# Exploring a minibinder's interface with a PARP catalytic domain

The target is a PARP catalytic domain-containing protein from the Acinetobacter calcoaceticus/baumannii complex.

Target sequence: MYTQNDIQAYFEHLQNIDNSELNHPLYQNSNIFFHGTSLENYKKILKSGFKKEHSQFQACYFNKSIRISQKYAISKSETSPVLIAVNLDFIFSNEEYKEKYQLKDTDLKIHSDIPADKIIHVIYL

Starting minibinder: MEIKRRLFEMHDRLPDLWLTDREAFKKERKAFRALLRYYIETYGFGDDPEDADFFSRYANDEQ

Here is the predicted structure of the unmutated complex.
């Protein structure tokens, strides 16, 4: 079970570019994924959750790599980028979602809304 | 040079600039967003699924 403090420590550990994501237990042994965005968008996500209707392909996008998600966050916001950590156990453990997602390398595309209560932590960049 | 390849290269440079040179980062990010908007308006999302997913992250109001 990974807490807010565990996720924050993981982020801080990876600020040293020599440290690898691939060998860390949080990467290997969890379904915690990241979404990089603006603070403004995060506030909307907290209110209504992640909504597939907001994308061209009716999907919510996440990445297993916190570093890749950070790239999206800073690209989307000059002044207030954030990283949102979500627990997606319910996607991978539930037969209902078996055909509703595609995972390619680290990139996860989910054709379903993701409730705000799946958010574990937010990192303010 | 292909505009799409330039977009991916700019996107990949942003993290290093963000860490090392915030003024250069601000300029490069602004240029990246402007070129991305131009590309989507001119060419759409293209026919490569990986490209389409990349552009989708920026083209709609994501919450």
């Amino acid at each position: 079970m990974y807490t807010q403090n565990d996720i924050q420590a993981y982020f801080e550990h990876l600020q040293n570019i020599d440290n690898s994501e691939l060998n860390h237990p949080l990467y290997q042994n969890s379904n915690i994924f990241f979404h990089g965005t603006s603070l403004e968008n995060y506030k909307k996500i907290l209110k209504s959750g992640f909504k597939k209707e907001h994308s061209q392909f009716q999907a919510c996008y996440f990445n297993k790599s916190i570093r890749i998600s950070q790239k999206y966050a800073i690209s989307k916001s000059e002044t207030s980028p954030v990283l949102i950590a979500v627990n997606l156990d319910f996607i991978f453990s539930n037969e209902e979602y078996k055909e509703k997602y595609q995972l390619k390398d680290t990139d996860l595309k989910i054709h379903s809304d993701i409730p705000a209560d799946k958010i574990i932590h937010v990192i303010y960049l | 040079m292909e505009i799409k390849r330039r977009l991916f290269e700019m996107h990949d440079r942003l993290p290093d600039l963000w860490l090392t040179d915030r003024e250069a980062f601000k300029k490069e990010r602004k240029a990246f967003r402007a070129l991305l908007r131009y590309y989507i308006e001119t060419y759409g999302f293209g026919d490569d699924p990986e490209d389409a997913d990349f552009f989708s992250r920026y083209a709609n109001d994501e919450q």

All structures and binding effects here are model predictions, so experiments might tell a different story.

## Contacts across the three helices

Does Pro15Val + Phe45Leu + Asp53Glu reduce predicted binding to the target? Yes, predicted binding falls, and the starting design remains the current lead. On the binder's first helix, Val15 adds a contact with the target's Gln70, but Leu45, in a loop, only grazes the target's Gln56 and Phe57, where phenylalanine sat snugly. On helix 3, Glu53 keeps the salt bridge to the target's Lys109 while losing its hold on Tyr61. These losses may outweigh the gain.

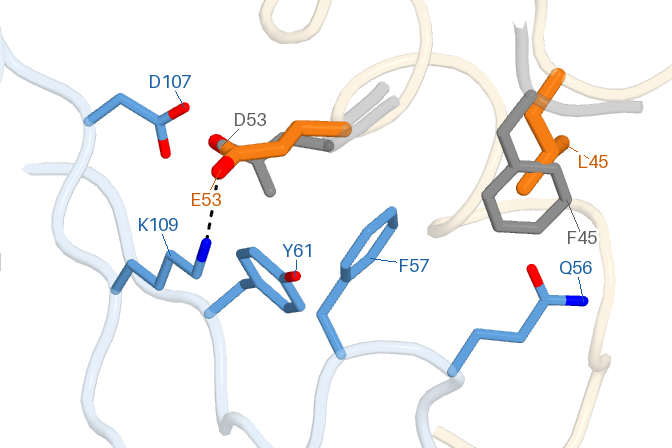
Asp53Glu and Phe45Leu near the target's Gln56, Phe57, Tyr61 and Lys109, with old side chains gray, new ones orange and target residues blue. These views use one predicted model apiece and draw its polar contacts as dashes; the text follows the consensus of the predictions, so the two can differ.

Is the Leu14Arg + Arg29Gln + Phe45Met variant expected to bind less well than the current lead? Yes, much weaker binding is predicted. In the lead, Leu14 rests against the target's Ser75, and Arg29, on helix 2, hydrogen-bonds to the target backbone from Ile74 to Lys76. The variant cannot be placed reliably, so which swap does the damage is unknown.

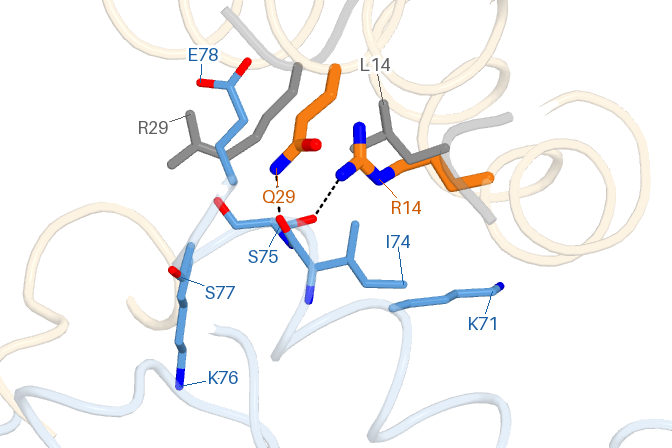
Arg29Gln and Leu14Arg beside the target's Lys71 and Ile74 to Glu78.

Does the Phe45Asp + Phe54Pro + Asn60Ala variant still hold onto the target as well as before? No, its predicted grip is far weaker, with no dependable docking position. It gives up two aromatic rings, including Phe54 against the target's Tyr72, and the loop residue Asn60, which touches the target's His54 and Ser55. Proline may also distort helix 3.

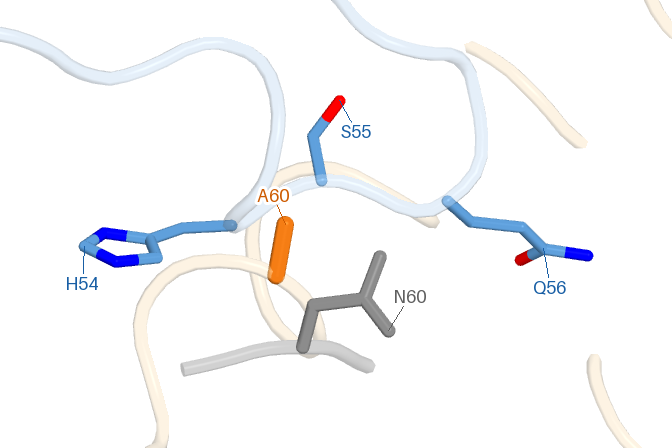
Asn60Ala near the target's His54, Ser55 and Gln56.

Does His11Tyr + Asp12Ile + Arg33Ser confer improved recognition of the target? No, predicted recognition worsens sharply, and the arrangement of the complex is uncertain. The lead's His11 lies against the target's Lys71 and Tyr72 and bonds to Ser75, while Arg33 has little contact. Isoleucine cannot replace Asp12's salt bridge to the target's Lys71, which is one possible cause.

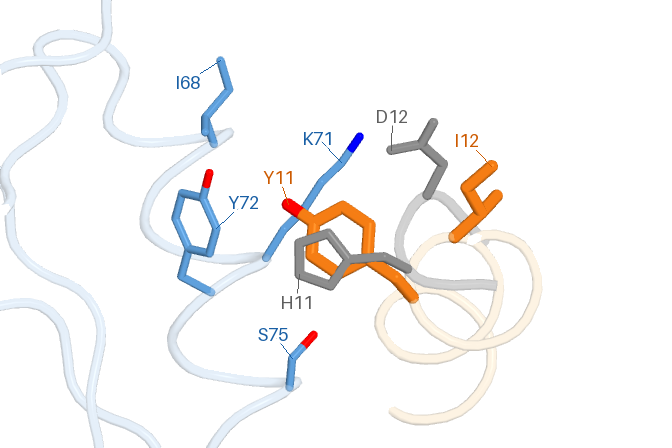
His11Tyr and Asp12Ile by the target's Lys71, Tyr72 and Ser75.

## Helix 3, the tail and helix 1

Does Asp53Glu alone reduce predicted binding? Yes, the modelled hold is weaker. Aspartate both hydrogen-bonds to the target's Tyr61 and pairs with its Lys109. Glutamate has the same charge and one more carbon, so reach probably matters here, although the variant's placement is too uncertain to show how.

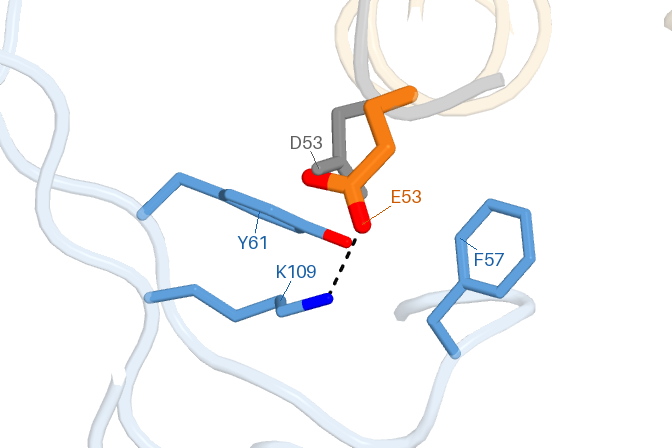
Asp53Glu beside the target's Phe57, Tyr61 and Lys109.

Is the Asp53Val + Arg57Lys + Gln63Arg variant predicted to bind less well than the current lead? Yes, weaker binding is expected. Lys57 preserves arginine's salt bridge to the target's Asp107, and Arg63, at the tail's tip, gains hydrogen bonds to the target's Ser48 and His54. Val53, however, can neither hydrogen-bond to the target's Tyr61 nor pair with Lys109, making it a likely suspect.

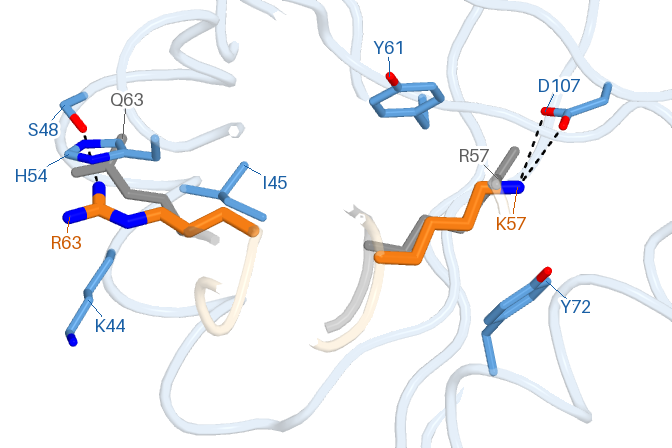
Gln63Arg and Arg57Lys among the target's Ser48, His54, Tyr61, Tyr72 and Asp107.

Does the His11Phe + Pro15Val + Glu62Asp variant hold on as well as before? Yes, and even better in the prediction, so all three swaps enter the current lead. Phe11 still lies against the target's Lys71 and Tyr72, without histidine's bond to Ser75. Val15 adds the target's Gln70 to its contacts, while Asp62 loses a backbone bond to the target's Asn41 and only brushes Lys76.

The binder's Leu14, Phe32 and Arg33 also gain contacts with the target's Ile74 or Ser75. Removing a proline may help helix 1 settle, but no single swap can claim the gain.

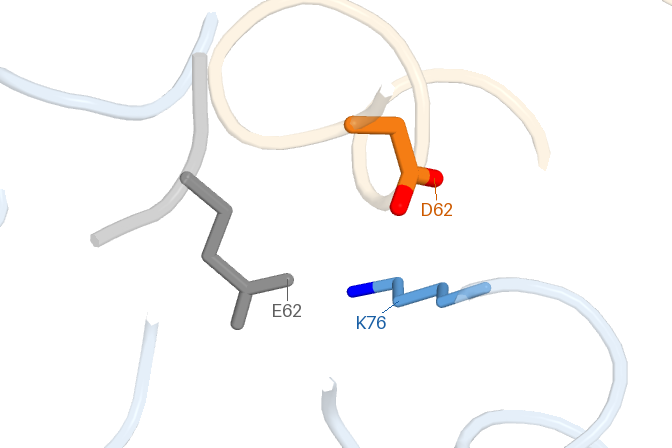
Glu62Asp near the target's Lys76, with the old binder laid onto the new pose.

Does Arg57Met confer improved recognition? No, recognition is predicted to worsen. Methionine still fits against the target's Tyr61 and Tyr72, but the salt bridge to Asp107 and a backbone hydrogen bond to Lys76 disappear. This helix 3 position seems to need more than a long, greasy chain.

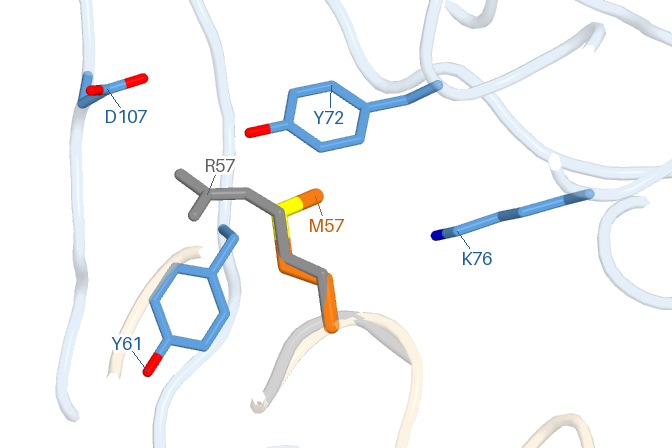
Arg57Met among the target's Tyr61, Tyr72, Lys76 and Asp107.

## Around the target's Tyr72 and Ser75

Does Arg29His reduce computed binding? No, it increases predicted binding and becomes part of the current lead. Histidine keeps arginine's hydrogen bonds to the backbone of the target's Ile74 and Ser75, though it loses touch with Ser77. Elsewhere, the binder's Phe11 meets the target's Ser75, Phe25 meets Glu78, and Asp16 pairs with Arg67. A compact ring may make the same bonds while letting its neighbours sit closer.

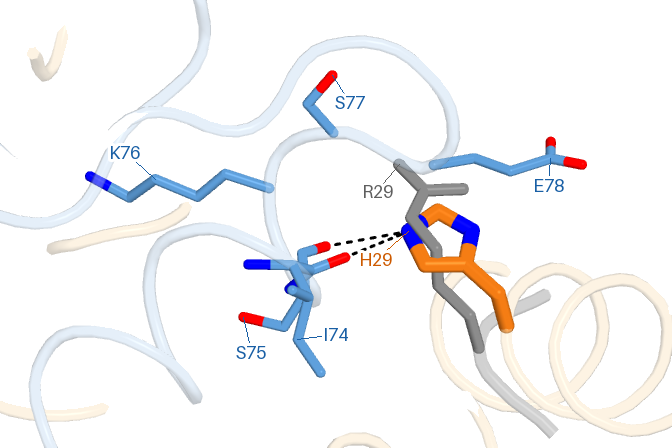
Arg29His along the target's Ile74 to Glu78.

Is the Phe11Leu + Val15Met + Arg57Lys variant expected to bind less well than the current lead? Yes, considerably weaker binding is predicted. Met15 reaches the target's Gln70, but Leu11 loses the target's Lys71 and Tyr72. Lys57 keeps the bridge to the target's Asp107 yet drops the lead's hydrogen bonds to Tyr72 and Lys76. Loosening Tyr72 from two directions could explain the decline.

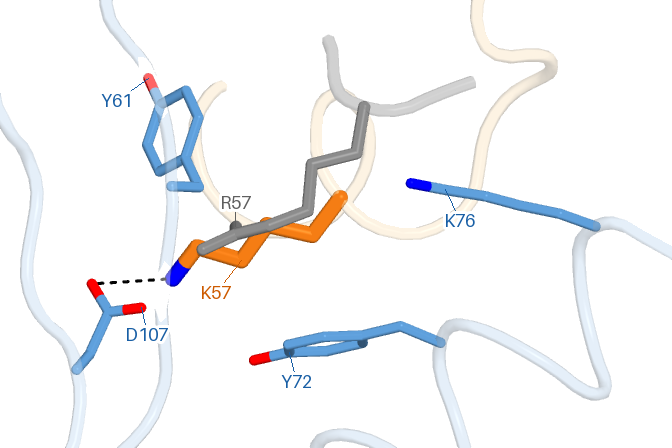
Arg57Lys beside the target's Tyr61, Tyr72, Lys76 and Asp107.

Does the Phe45Trp + Arg57Trp + Gln63Thr variant still hold on as well? No, it is modelled as holding much less well. Trp45 bonds to the target's Gln56 but leaves Phe57, and Trp57 reaches the target's His35 but cannot pair with Asp107. Thr63 loses the network that Gln63 now makes with the target's His35, Thr37, Asn41, Gly49 and Lys51. The added bulk apparently fails to compensate.

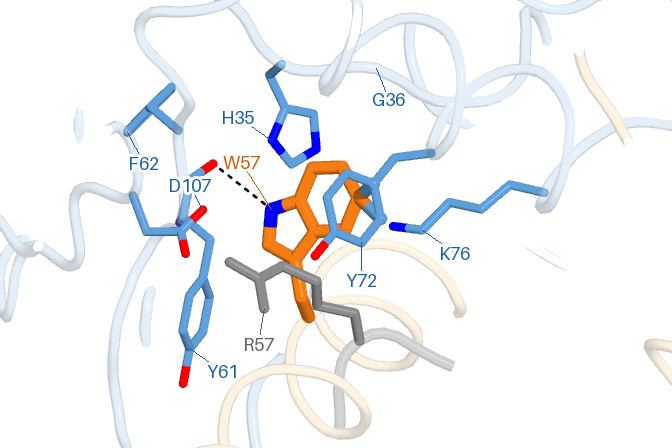
Arg57Trp near the target's His35, Tyr61, Tyr72 and Asp107.

Does Phe32Arg confer improved recognition? No, predicted recognition drops steeply. On helix 2, arginine keeps phenylalanine's contact with the target's Ser75 and even adds a backbone hydrogen bond there. Yet the binder's Phe11 and Arg33 both lose their links to that serine. The ring may be supporting the surrounding packing in a way a flexible, charged chain cannot.

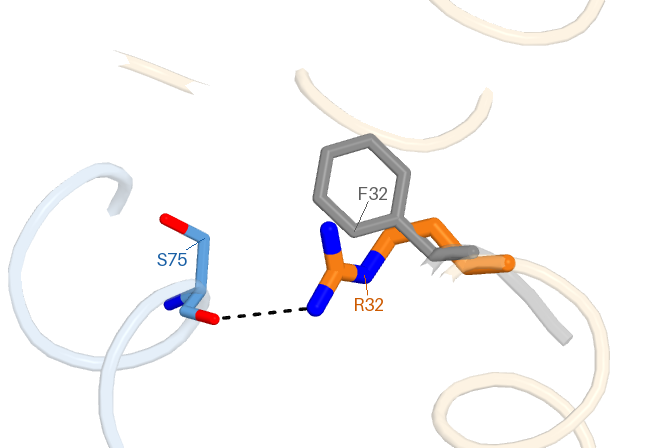
Phe32Arg next to the target's Ser75.

Does Phe11Asp + Lys26Arg + Asn60His reduce modelled binding? Yes, predicted binding falls heavily, and no trustworthy complex emerges. In the lead, Lys26 touches the target's Glu78, and Asn60 has no stable partner. The most drastic swap is Phe11Asp, which puts a small charged group where a ring covered the target's Lys71, Tyr72 and Ser75, though its share of the loss is unknown.

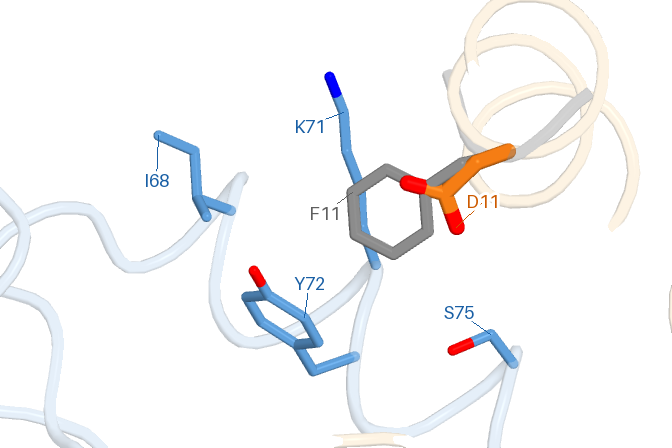
Phe11Asp by the target's Lys71, Tyr72 and Ser75, with the variant laid onto the earlier design's pose.

## Helix 3 and its charged partners

Is the Asp53Lys variant predicted to bind less well than the current lead? Yes, far weaker binding is expected. Lysine finds a new salt bridge with the target's Asp107, but gives up the one to Lys109 and the hydrogen bond to Tyr61. The binder's Phe45 and Tyr58 lose aromatic contacts too. Together with the glutamate result, this suggests that both aspartate's charge and its short reach matter.

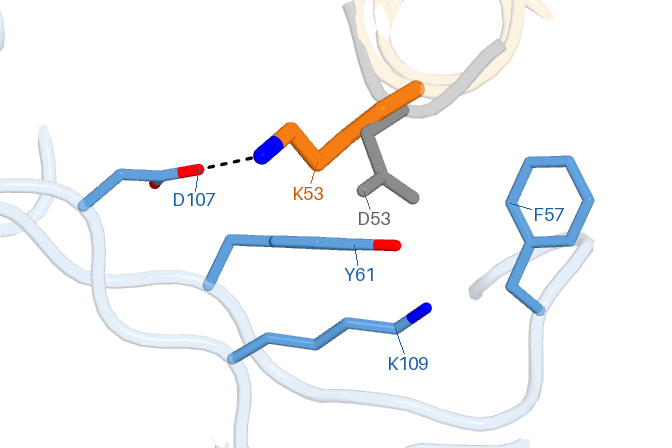
Asp53Lys among the target's Tyr61, Asp107 and Lys109.

Does the Phe11His + Glu50Ile + Tyr58Met variant hold on as well as before? No, its computed hold is much poorer. His11 restores a hydrogen bond to the target's Ser75, but Met58 loses tyrosine's bond to that residue and its contact with Lys76. Ile50 abandons the salt bridge to the target's Lys104. Stripping two polar groups from helix 3 plausibly contributes.

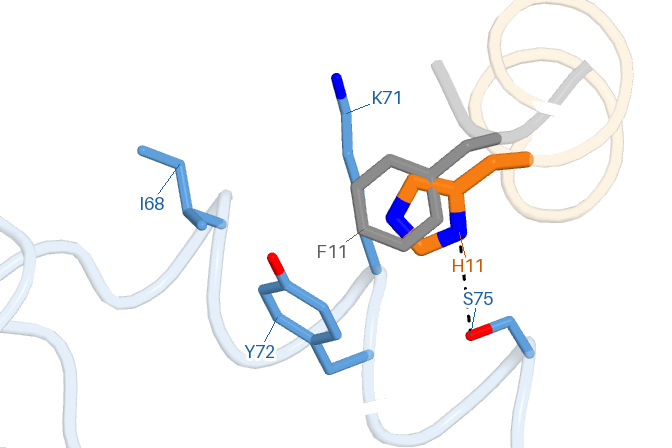
Phe11His beside the target's Lys71, Tyr72 and Ser75.

Does Arg57Leu confer improved recognition? No, predicted recognition is far worse. Like methionine, leucine touches the target's Tyr61 and Tyr72 but makes none of arginine's polar links to Tyr72, Lys76 and Asp107. The binder's tail also loses hydrogen bonds, hinting that Arg57 helps position what follows it.

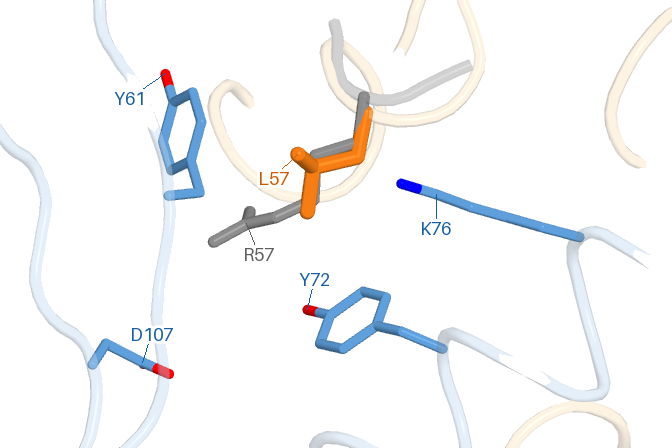
Arg57Leu near the target's Tyr61, Tyr72, Lys76 and Asp107.

Does Phe11Met + Arg57Glu + Asp62Gln reduce computed binding? Yes, it is predicted to. Met11 keeps phenylalanine's partners, but Glu57 turns from the target's Tyr61, Tyr72 and Asp107 toward His35 and Lys76. Gln62 loses the salt bridge that Asp62 now makes with that lysine. The whole binder shifts, perhaps in response to the reversed charge, and helix 2 sheds hydrogen bonds to the target.

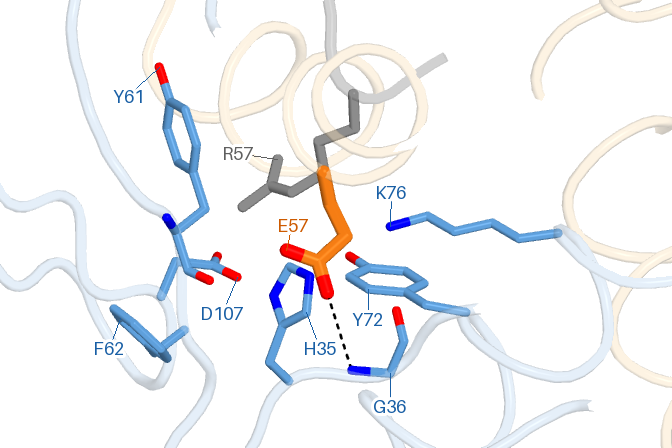
Arg57Glu among the target's His35, Tyr72, Lys76 and Asp107.

## The surface around the target's Ile74

Is the Met1Asn + Phe25Tyr + Glu50Asp variant expected to bind less well than the current lead? No, better binding is predicted, and all three swaps are carried forward. Position 1 has no lasting target contact either way, and Asp50 keeps the bridge to the target's Lys104.

On helix 2, Tyr25 retains the ring's contacts with the target's Ile74 and Glu78 while adding hydrogen bonds to the backbone of Ile74 and Ser77. The binder's His29 gains a backbone bond to Glu78 as well. Tyrosine's hydroxyl is an appealing explanation, though it is never tested alone.

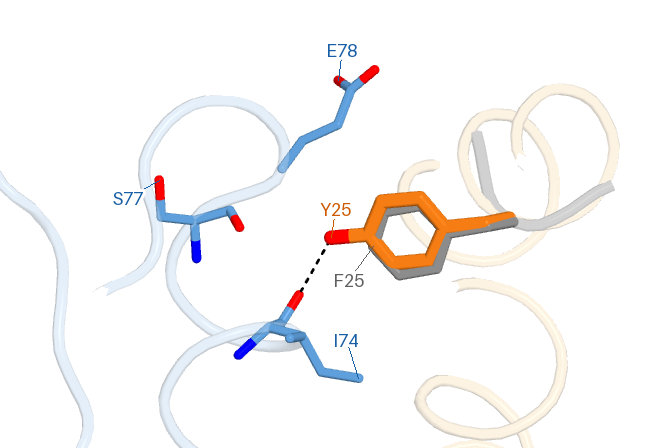
Phe25Tyr beside the target's Ile74, Ser77 and Glu78.

Does the Leu14Tyr + Tyr25Asn + Asp50Tyr variant still hold on as well? No, it is predicted to hold far less well, and its position is unresolved. Tyr14 may crowd the target's Ile74 and Ser75, Asn25 lacks tyrosine's ring and reach, and Tyr50 cannot form a salt bridge with the target's Lys104. Any of these could be responsible.

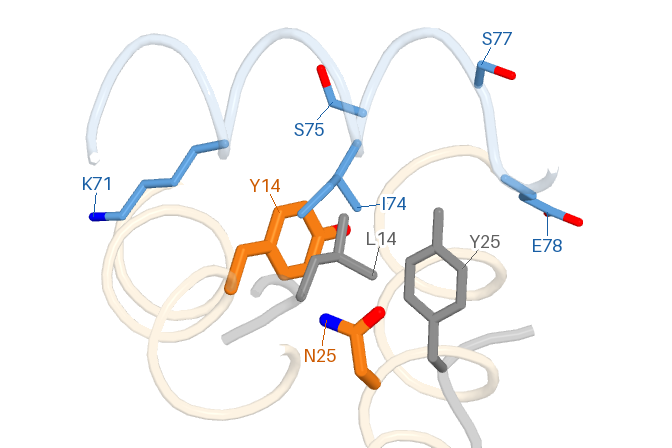
Leu14Tyr and Tyr25Asn around the target's Ile74, Ser75, Ser77 and Glu78.

## What this target wants

The best design carries Met1Asn + His11Phe + Pro15Val + Phe25Tyr + Arg29His + Glu50Asp + Glu62Asp. It is predicted to bind far better than the starting design, with a confidently modelled interface.

Final sequence: NEIKRRLFEMFDRLVDLWLTDREAYKKEHKAFRALLRYYIETYGFGDDPDDADFFSRYANDDQ

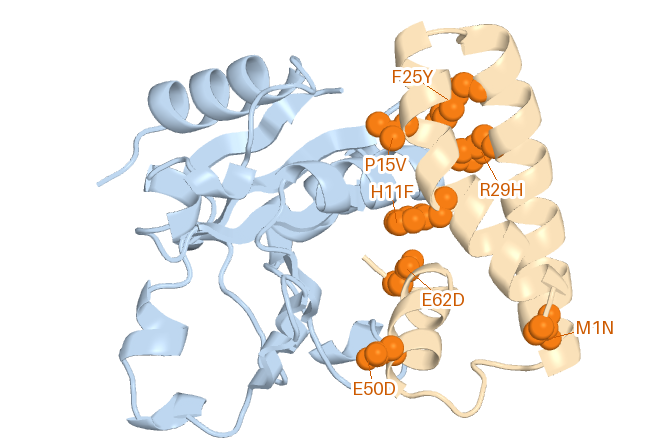
The final complex, with the target pale blue, the binder pale orange and side chains that differ from the start as orange spheres.

Around the target's Lys71 to Ser75, the predictions favor nonpolar cover from the binder's Phe11, Leu14, Val15, Trp18 and Phe32, with Asp12 pairing with the target's Lys71. Along the target backbone from Ile74 to Glu78, they favor rings that can donate hydrogen bonds, as Tyr25 and His29 do.

On helix 3, they favor a short acid at 53 for the target's Tyr61 and Lys109, and arginine at 57 for its Tyr61, Tyr72 and Asp107. An acid at 50, aromatic rings at 45, 54 and 58, and Gln63 complete the interface. Single swaps support only the choices at 29, 32, 53 and 57, so the rest are less certain.

The predictions argue against lengthening or reversing the charge of Asp53, making position 57 purely hydrophobic, or replacing Phe32 with arginine. A new hydrogen bond or salt bridge seems to be a poor trade here when it displaces contacts that already work together.